# Reshaping a minibinder for PilZ

The target is the type IV pilus assembly protein PilZ from Methylococcales.

Target sequence: MNNIEEKRNAMRMNVRCEIYCKLLGTEELHKALCITLSGSGISFISEQAFEIDTVVEVSILSETVSTPIARFLIIIARCHAIENGNFDIGARIQLPDQTD

Starting binder: MNKKEREKKLKEIFNILMKEFEEDVEKNPEEDPAPMLIRSLEKLKEAIERAGLGEYSLDLSSYDLIVKFVEKVAEVKKRLQ

Predicted complex (target, then binder):
Amino acid sequence: MNNIEEKRNAMRMNVRCEIYCKLLGTEELHKALCITLSGSGISFISEQAFEIDTVVEVSILSETVSTPIARFLIIIARCHAIENGNFDIGARIQLPDQTD
Amino acid sequence: MNKKEREKKLKEIFNILMKEFEEDVEKNPEEDPAPMLIRSLEKLKEAIERAGLGEYSLDLSSYDLIVKFVEKVAEVKKRLQ
Repeated sequence: MNNIEEKRNAMRMNVRCEIYCKLLGTEELHKALCITLSGSGISFISEQAFEIDTVVEVSILSETVSTPIARFLIIIARCHAIENGNFDIGARIQLPDQTD
Repeated sequence: MNKKEREKKLKEIFNILMKEFEEDVEKNPEEDPAPMLIRSLEKLKEAIERAGLGEYSLDLSSYDLIVKFVEKVAEVKKRLQ
């Protein structure tokens, strides 16, 4: 509790990077701040709420490269209000080739 | 170039950058590793493009690559504690 996600969670890394979230099937991009990454999940802070079990496309962009440096799908697992207009969101990673 | 040759070159590029990343984390154990991770992903993407290996071949595995860098940070930090 004294730190984000507990200091140095096993298999979990604290990051501070901008991501862009897009609800699958829509065109609107929502900027968010990624907080942690792990082998199966991601957490981030967003001004938008997302419903649990919603599929969202995440892109990580960089100022030095003209296309996303990472792109993947997530499934929302938790969404908690933390401040006016902000939400703490946790999600698990969905790998597209696993849908066979 | 065929698919096996591309995969071999991708693995070689990845291994080189992962070793560089590991060294960066070891040298700077008190610094936030996230900028190091982002820089390594940028270098990886640039190296793949420069080698003509195509971006789409990594789309499905981009998060797997991120996970490997995250796991490396955990390994290094455990060794240094």

All structures and outcomes here are computed, not measured.

## 1. Binder position 73

What happens on changing valine 73 to glycine, where the valine only grazes the target's Met13?

Prediction: The variant ranks about level, and the starting design remains the current lead. Glycine also grazes Met13, and although the binder shifts, the valine seems to contribute little.

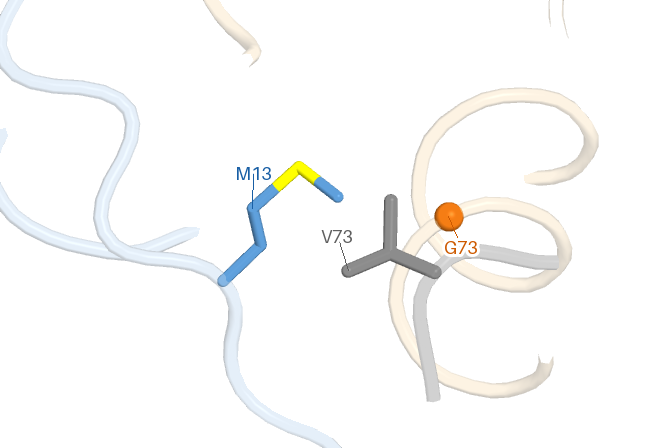
Valine 73 to glycine near target Met13, with the old side chain gray, the new orange and target residues blue. In every panel, a dashed line is a polar contact in that particular model; the text counts only contacts that most of the models share.

## 2. Binder positions 55 and 60

Glu55 brushes target Thr67, and Leu60 rests on target Pro96. What about glutamate 55 to glutamine with leucine 60 to isoleucine?

Prediction: The pair comes out ahead and becomes the current lead. Neither new residue touches the target steadily, so the contacts leave the gain unexplained.

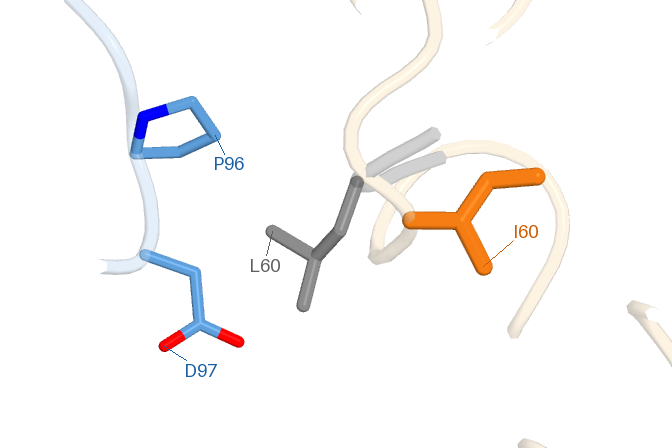
Leucine 60 to isoleucine near target Pro96 and Asp97.

## 3. Binder position 67

Val67 lies against target Gly39. How does valine 67 to lysine fare?

Prediction: It ranks higher and is kept. Lysine still meets Gly39, perhaps using its hydrocarbon stem while its charged tip reaches water.

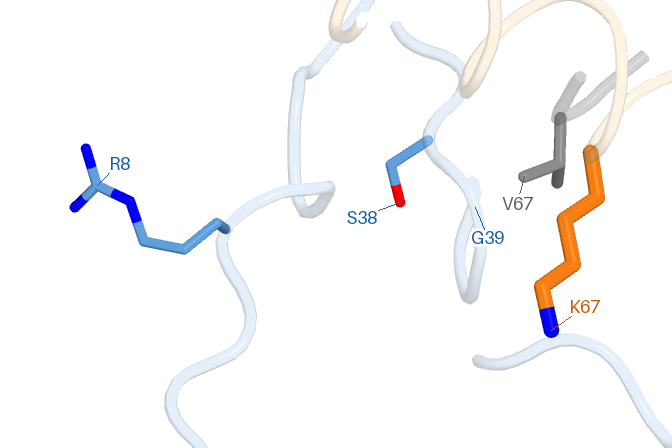
Valine 67 to lysine near target Arg8, Ser38 and Gly39.

## 4. Binder positions 34 and 64

Ala34 sits against target Val15, while Asp64 has no steady partner. What follows from alanine 34 to glycine plus aspartate 64 to tyrosine?

Prediction: The effect is positive, and both carry forward. Gly34 skims target Asn14 and Val15, and Tyr64 skims target Leu95. Binder Ile38 gains contact with target Cys17 and Ile69, suggesting a snugger fit, though neither change can be credited alone.

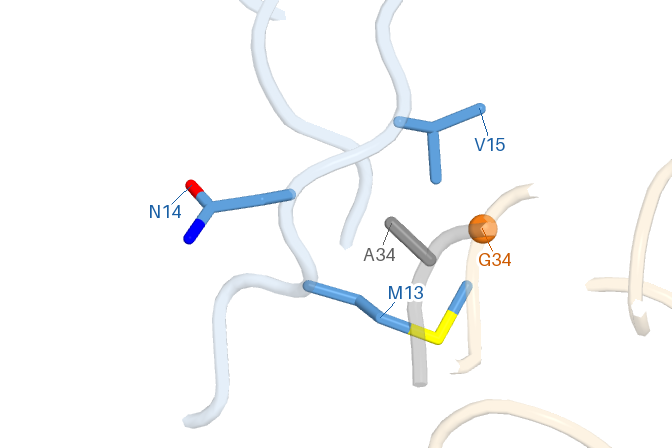
Alanine 34 to glycine near target Met13, Asn14 and Val15.

## 5. Binder position 10

Leu10, in the first helix, makes no lasting target contact. Does leucine 10 to arginine matter?

Prediction: The variant is superior by the score and takes over. Arginine finds no steady partner either, so the benefit may be indirect: binder Leu41 now reaches target Ala70, and binder Tyr56 reaches target Pro96.

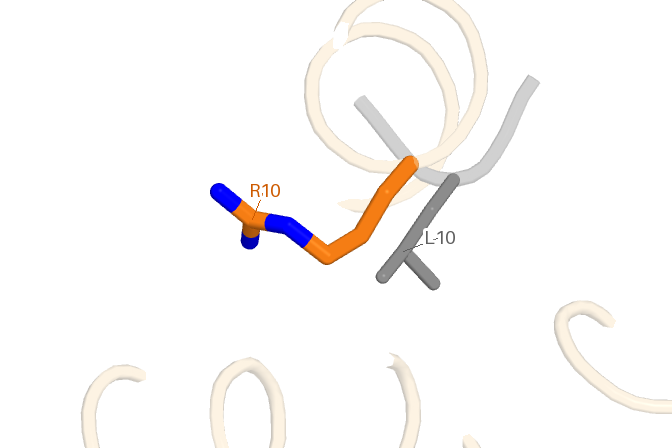
Leucine 10 to arginine, with no target residue close enough to draw.

## 6. Binder position 41

Leu41, in the second helix, nestles against target Ile69 and Ala70. What does leucine 41 to aspartate do?

Prediction: It ranks far lower and is dropped. No reliable bound arrangement emerges, probably because burying a charge against these nonpolar residues strips away its water without compensation.

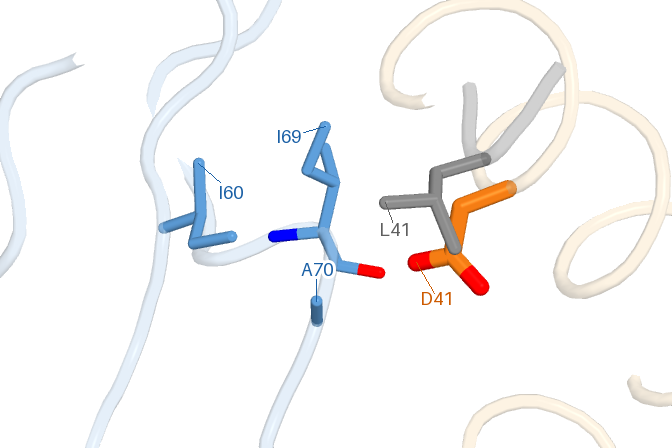
Leucine 41 to aspartate near target Ile60, Ile69 and Ala70.

## 7. Binder position 66

Ile66, in the third helix, leans on target Leu37. How about isoleucine 66 to glutamate?

Prediction: This comes out far behind the current lead. Glutamate hardly reaches that leucine, the binder shifts, and its Lys45 loses a hydrogen bond to the backbone of target Pro68. A carboxylate likely suits this greasy patch poorly.

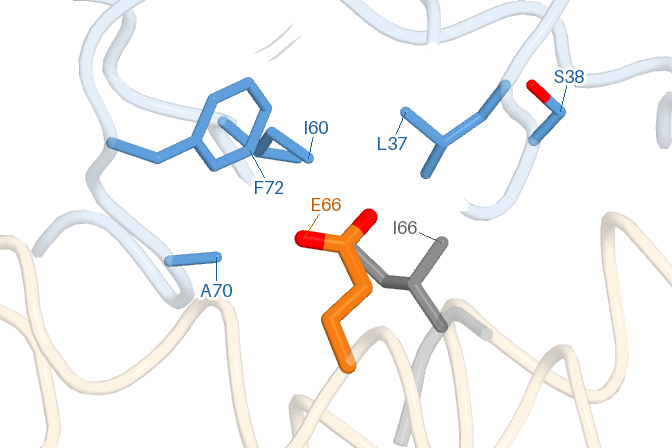
Isoleucine 66 to glutamate near target Leu37, Ser38 and Phe72.

## 8. Binder position 59

Asp59 forms a salt bridge with target Arg71 and touches target Pro96. What is the effect of aspartate 59 to glutamate?

Prediction: The effect is negative, so aspartate stays. Glutamate touches Arg71 but loses the bridge and the Pro96 contact. Its extra carbon probably misplaces an otherwise identical charge.

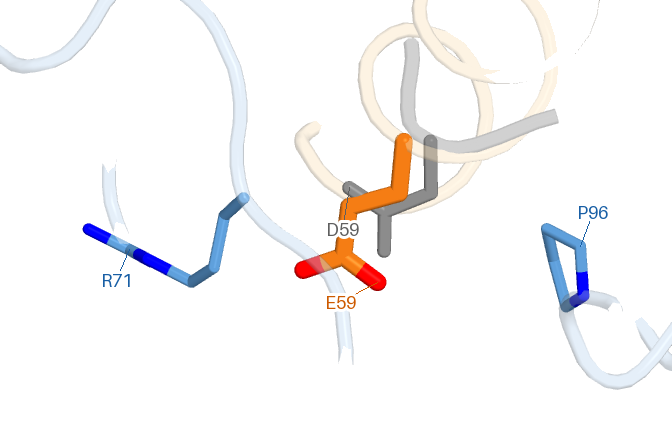
Aspartate 59 to glutamate near target Arg71 and Pro96.

## 9. Binder positions 7, 69 and 70

Glu7 has no steady partner, Phe69 meets target Met13, and Val70 meets target Met13 and Ser38. What comes of glutamate 7 to lysine, phenylalanine 69 to methionine and valine 70 to threonine?

Prediction: Together they rank higher and become the current lead. Only Thr70 holds steady contact, with target Met11 and Ser38. Binder Arg6 and Arg10 gain salt bridges to target Asp100. A more positive first helix may attract the target's acidic tail, but the contributions cannot be separated.

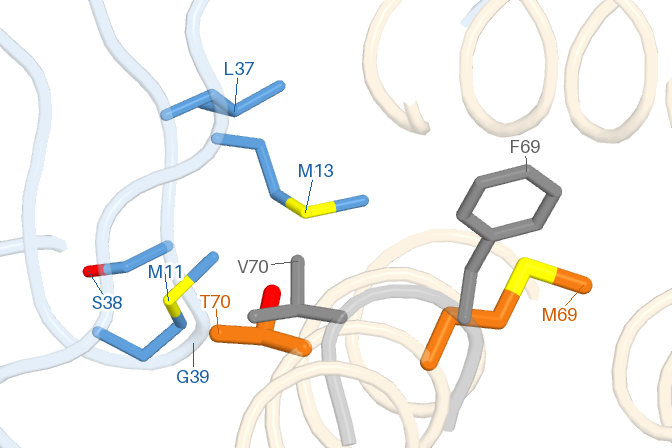
Valine 70 to threonine and phenylalanine 69 to methionine near target Met11, Met13 and Ser38.

## 10. Binder positions 58 and 74

Leu58 brushes target Pro68 and Ile69, and Ala74 contacts target Arg8 and Met11. What about leucine 58 to histidine with alanine 74 to leucine?

Prediction: The ranking hardly moves, and neither is kept. His58 hydrogen-bonds to the backbone of target Ile69, and Leu74 meets target Asn9. Binder Lys45 loses its bond to target Thr67, possibly offsetting these gains.

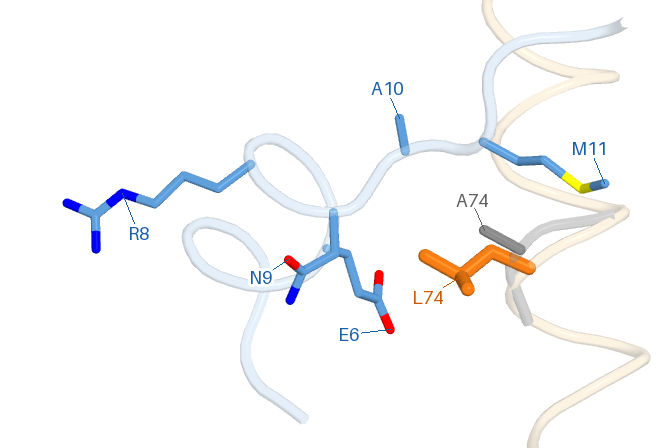
Alanine 74 to leucine near target Arg8, Asn9 and Met11.

## 11. Binder positions 21 and 42

Phe21 grazes target Met13, while Glu42 hydrogen-bonds to target Ser62 and Thr64. How do phenylalanine 21 to aspartate and glutamate 42 to alanine fare?

Prediction: The variant is far inferior by the score and is discarded. Asp21 has no steady target contact, and alanine cannot make glutamate's bonds. That loss is a plausible cause, though replacing phenylalanine could also unsettle the binder's fold.

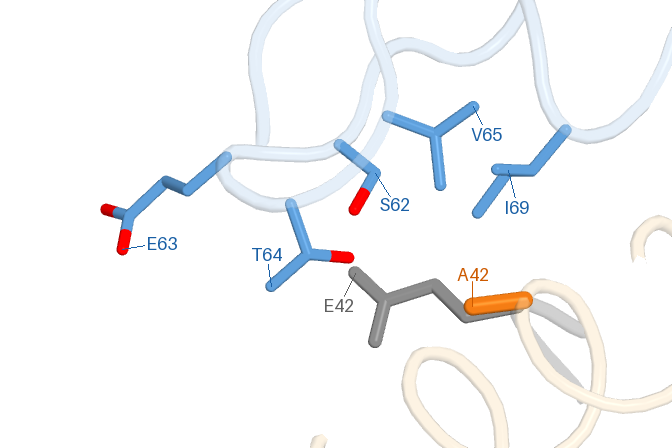
Glutamate 42 to alanine near target Ser62, Thr64 and Ile69.

## 12. Binder positions 42 and 63

Glu42 bonds to target Ser62 and Thr64, and Tyr63 lies across target Ile93, Leu95 and Pro96. What happens with glutamate 42 to aspartate and tyrosine 63 to asparagine?

Prediction: The pair falls behind the current lead. Asp42 reaches only Ser62. Asn63 bonds to the backbone of target Arg71 and retains Leu95, but gives up Ile93 and Pro96. Either side chain may be too short.

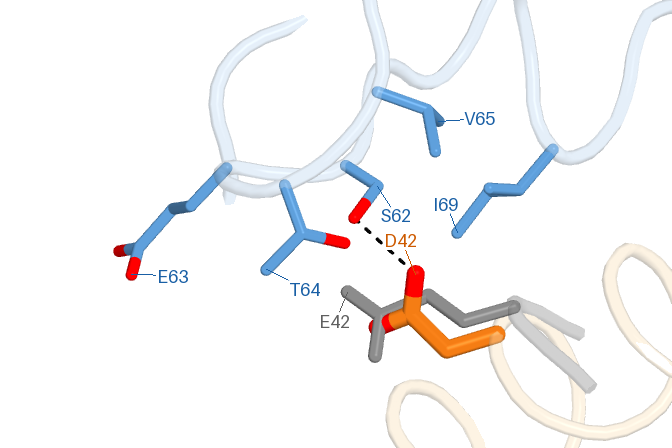
Glutamate 42 to aspartate near target Ser62 and Thr64.

## 13. Binder positions 25 and 56

Val25 has no steady partner, while Tyr56 lies along target Gln98, Thr99 and Asp100. Do valine 25 to alanine and tyrosine 56 to lysine make a difference?

Prediction: It is roughly a tie, so the current lead stands. Lysine hydrogen-bonds to the backbone of Thr99 where tyrosine bonded to that of Gln98, apparently an even trade.

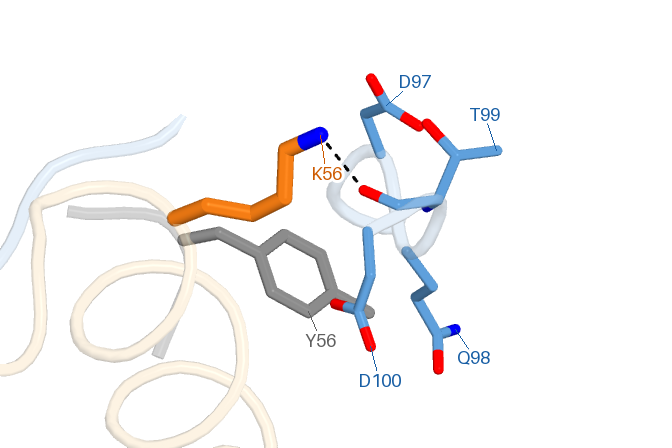
Tyrosine 56 to lysine near target Gln98, Thr99 and Asp100.

## 14. Binder positions 56 and 58

Tyr56 follows the target's tail, and Leu58 skims target Pro68 and Ile69. What if tyrosine 56 to lysine accompanies leucine 58 to histidine?

Prediction: The effect is about neutral, and neither carries forward. Lys56 and His58 bond to the target backbone at Thr99 and Ile69, respectively. Binder Lys45 loses its bonds to target Thr67 and Pro68, perhaps cancelling any benefit.

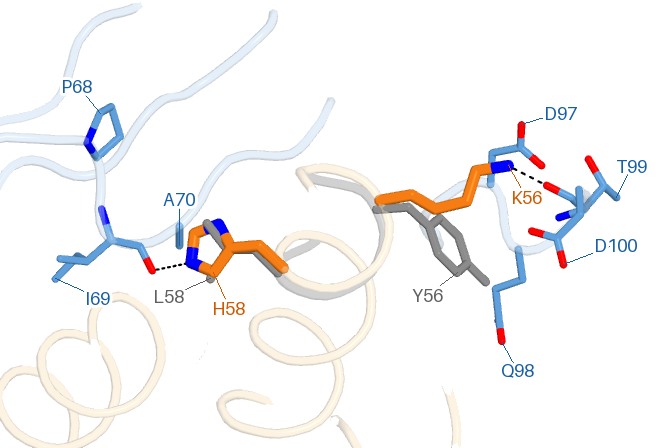
Tyrosine 56 to lysine and leucine 58 to histidine near target Ile69 and Thr99.

## 15. Binder positions 37, 42 and 74

Binder Leu37 touches target Met13, Glu42 bonds to target Ser62 and Thr64, and Ala74 meets target Arg8 and Met11. What about leucine 37 to isoleucine, glutamate 42 to phenylalanine and alanine 74 to threonine?

Prediction: This variant ranks far below the current lead. Ile37 keeps Met13 and Thr74 bonds to the Met11 backbone, but Phe42 offers only nonpolar contact with target Val65 and Ile69. Losing glutamate's hydrogen bonds probably contributes.

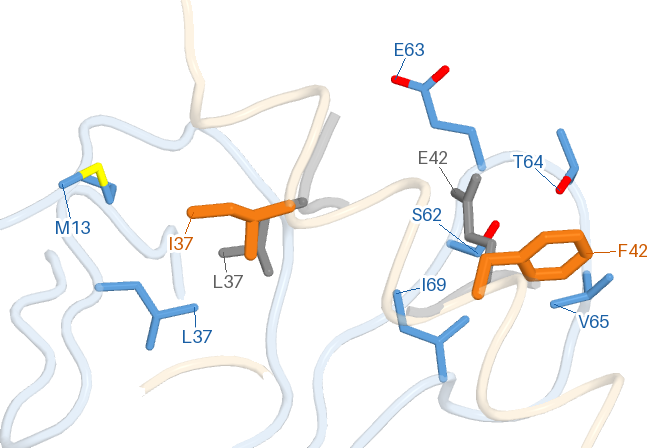
Glutamate 42 to phenylalanine and leucine 37 to isoleucine near target Met13, Val65 and Ile69.

## 16. Binder positions 38, 42 and 45

Ile38 rests on target Val15, Glu42 bonds to target Ser62 and Thr64, and Lys45 bonds to target Thr67 and Pro68. How do isoleucine 38 to methionine, glutamate 42 to histidine and lysine 45 to arginine combine?

Prediction: The effect is strongly negative, and none is kept. Met38 adds target Cys17, but His42 bonds only to Ser62, and Arg45 merely touches target Ile69. Extra packing seemingly cannot replace the lost polar network.

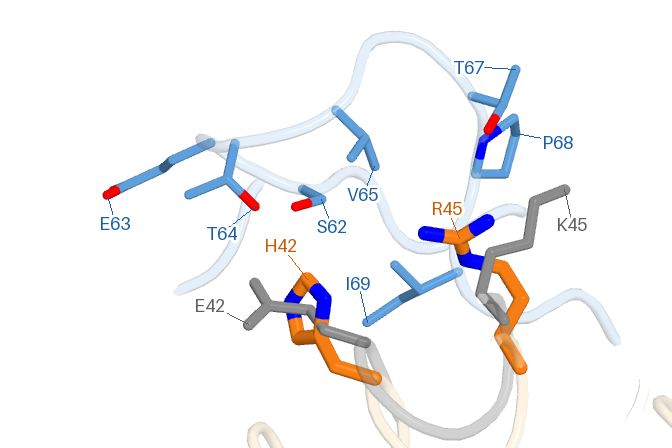
Glutamate 42 to histidine and lysine 45 to arginine near target Ser62, Thr64 and Thr67.

## 17. Binder positions 56 and 74

Tyr56 lines the target's tail, and Ala74 meets target Arg8 and Met11. Where does tyrosine 56 to lysine plus alanine 74 to leucine land?

Prediction: It finishes about even, leaving the current lead in place. Leu74 keeps alanine's partners, and Lys56 forms a salt bridge with target Asp97. Such a bridge may add little if exposed to water.

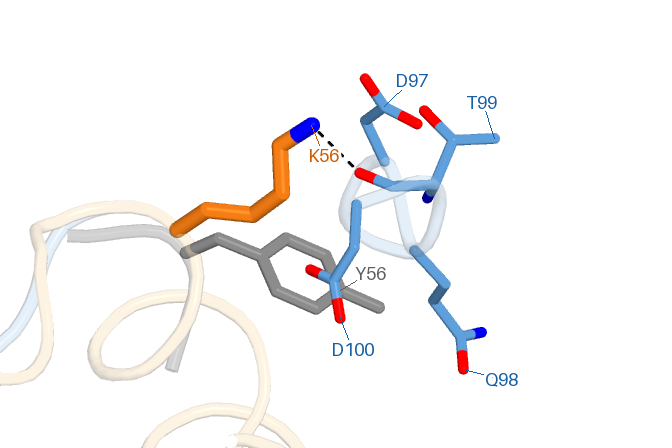
Tyrosine 56 to lysine near target Asp97 and Thr99.

## 18. Binder position 33

Pro33, in the second helix, sits against target Met13. What does proline 33 to isoleucine bring?

Prediction: It comes out behind, and proline stays. Isoleucine also contacts Met13, so the contacts offer no clear explanation. Proline's rigid ring may help shape the start of the helix.

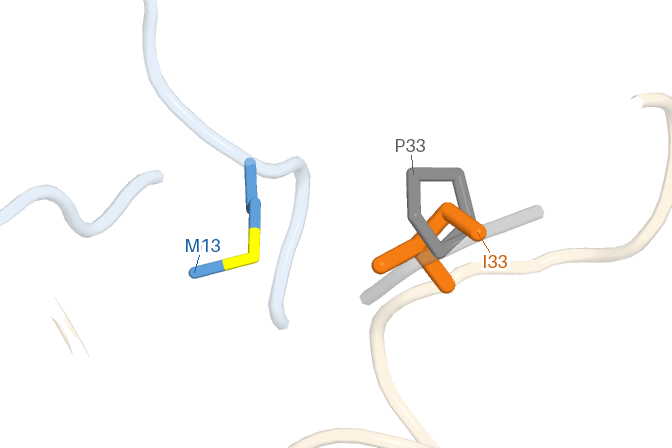
Proline 33 to isoleucine near target Met13.

## What the predictions favor

The best design overall is variant 9, which ranks far above the start and has a confidently predicted interface. It accumulates the changes from variants 2, 3, 4, 5 and 9.

Final binder: MNKKERKKKRKEIFNILMKEFEEDVEKNPEEDPGPMLIRSLEKLKEAIERAGLGQYSLDISSYYLIKKMTEKVAEVKKRLQ

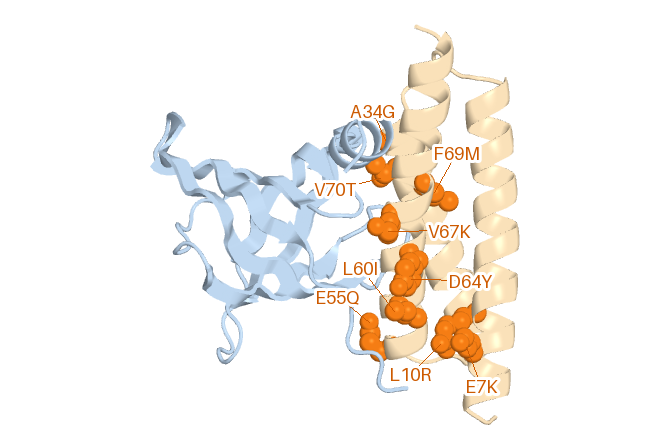
The final complex, with the target pale blue, the binder pale orange and side chains that differ from the start as orange spheres.

The predictions favor nonpolar side chains at binder positions 41 and 66, near target Ile69 and Leu37. An acidic residue at either carries a large penalty.

Around them, the favored polar residues have a particular reach: binder Asp59 for target Arg71, binder Glu42 for target Ser62 and Thr64, and probably binder Lys45 for target Thr67 and Pro68. Every variant replacing Glu42 loses the Thr64 bond and ranks lower, though each includes other changes. Binder Pro33 is preferred to isoleucine, and binder Tyr63 appears to suit the nonpolar patch around target Leu95.

Lysine at binder position 67 and arginine at 10 each improve the ranking on their own, while positions 56, 58, 73 and 74 tolerate the substitutions tried. Overall, the predictions favor tuning the edges of the interface while avoiding buried charges and changes in the length of well-placed polar side chains.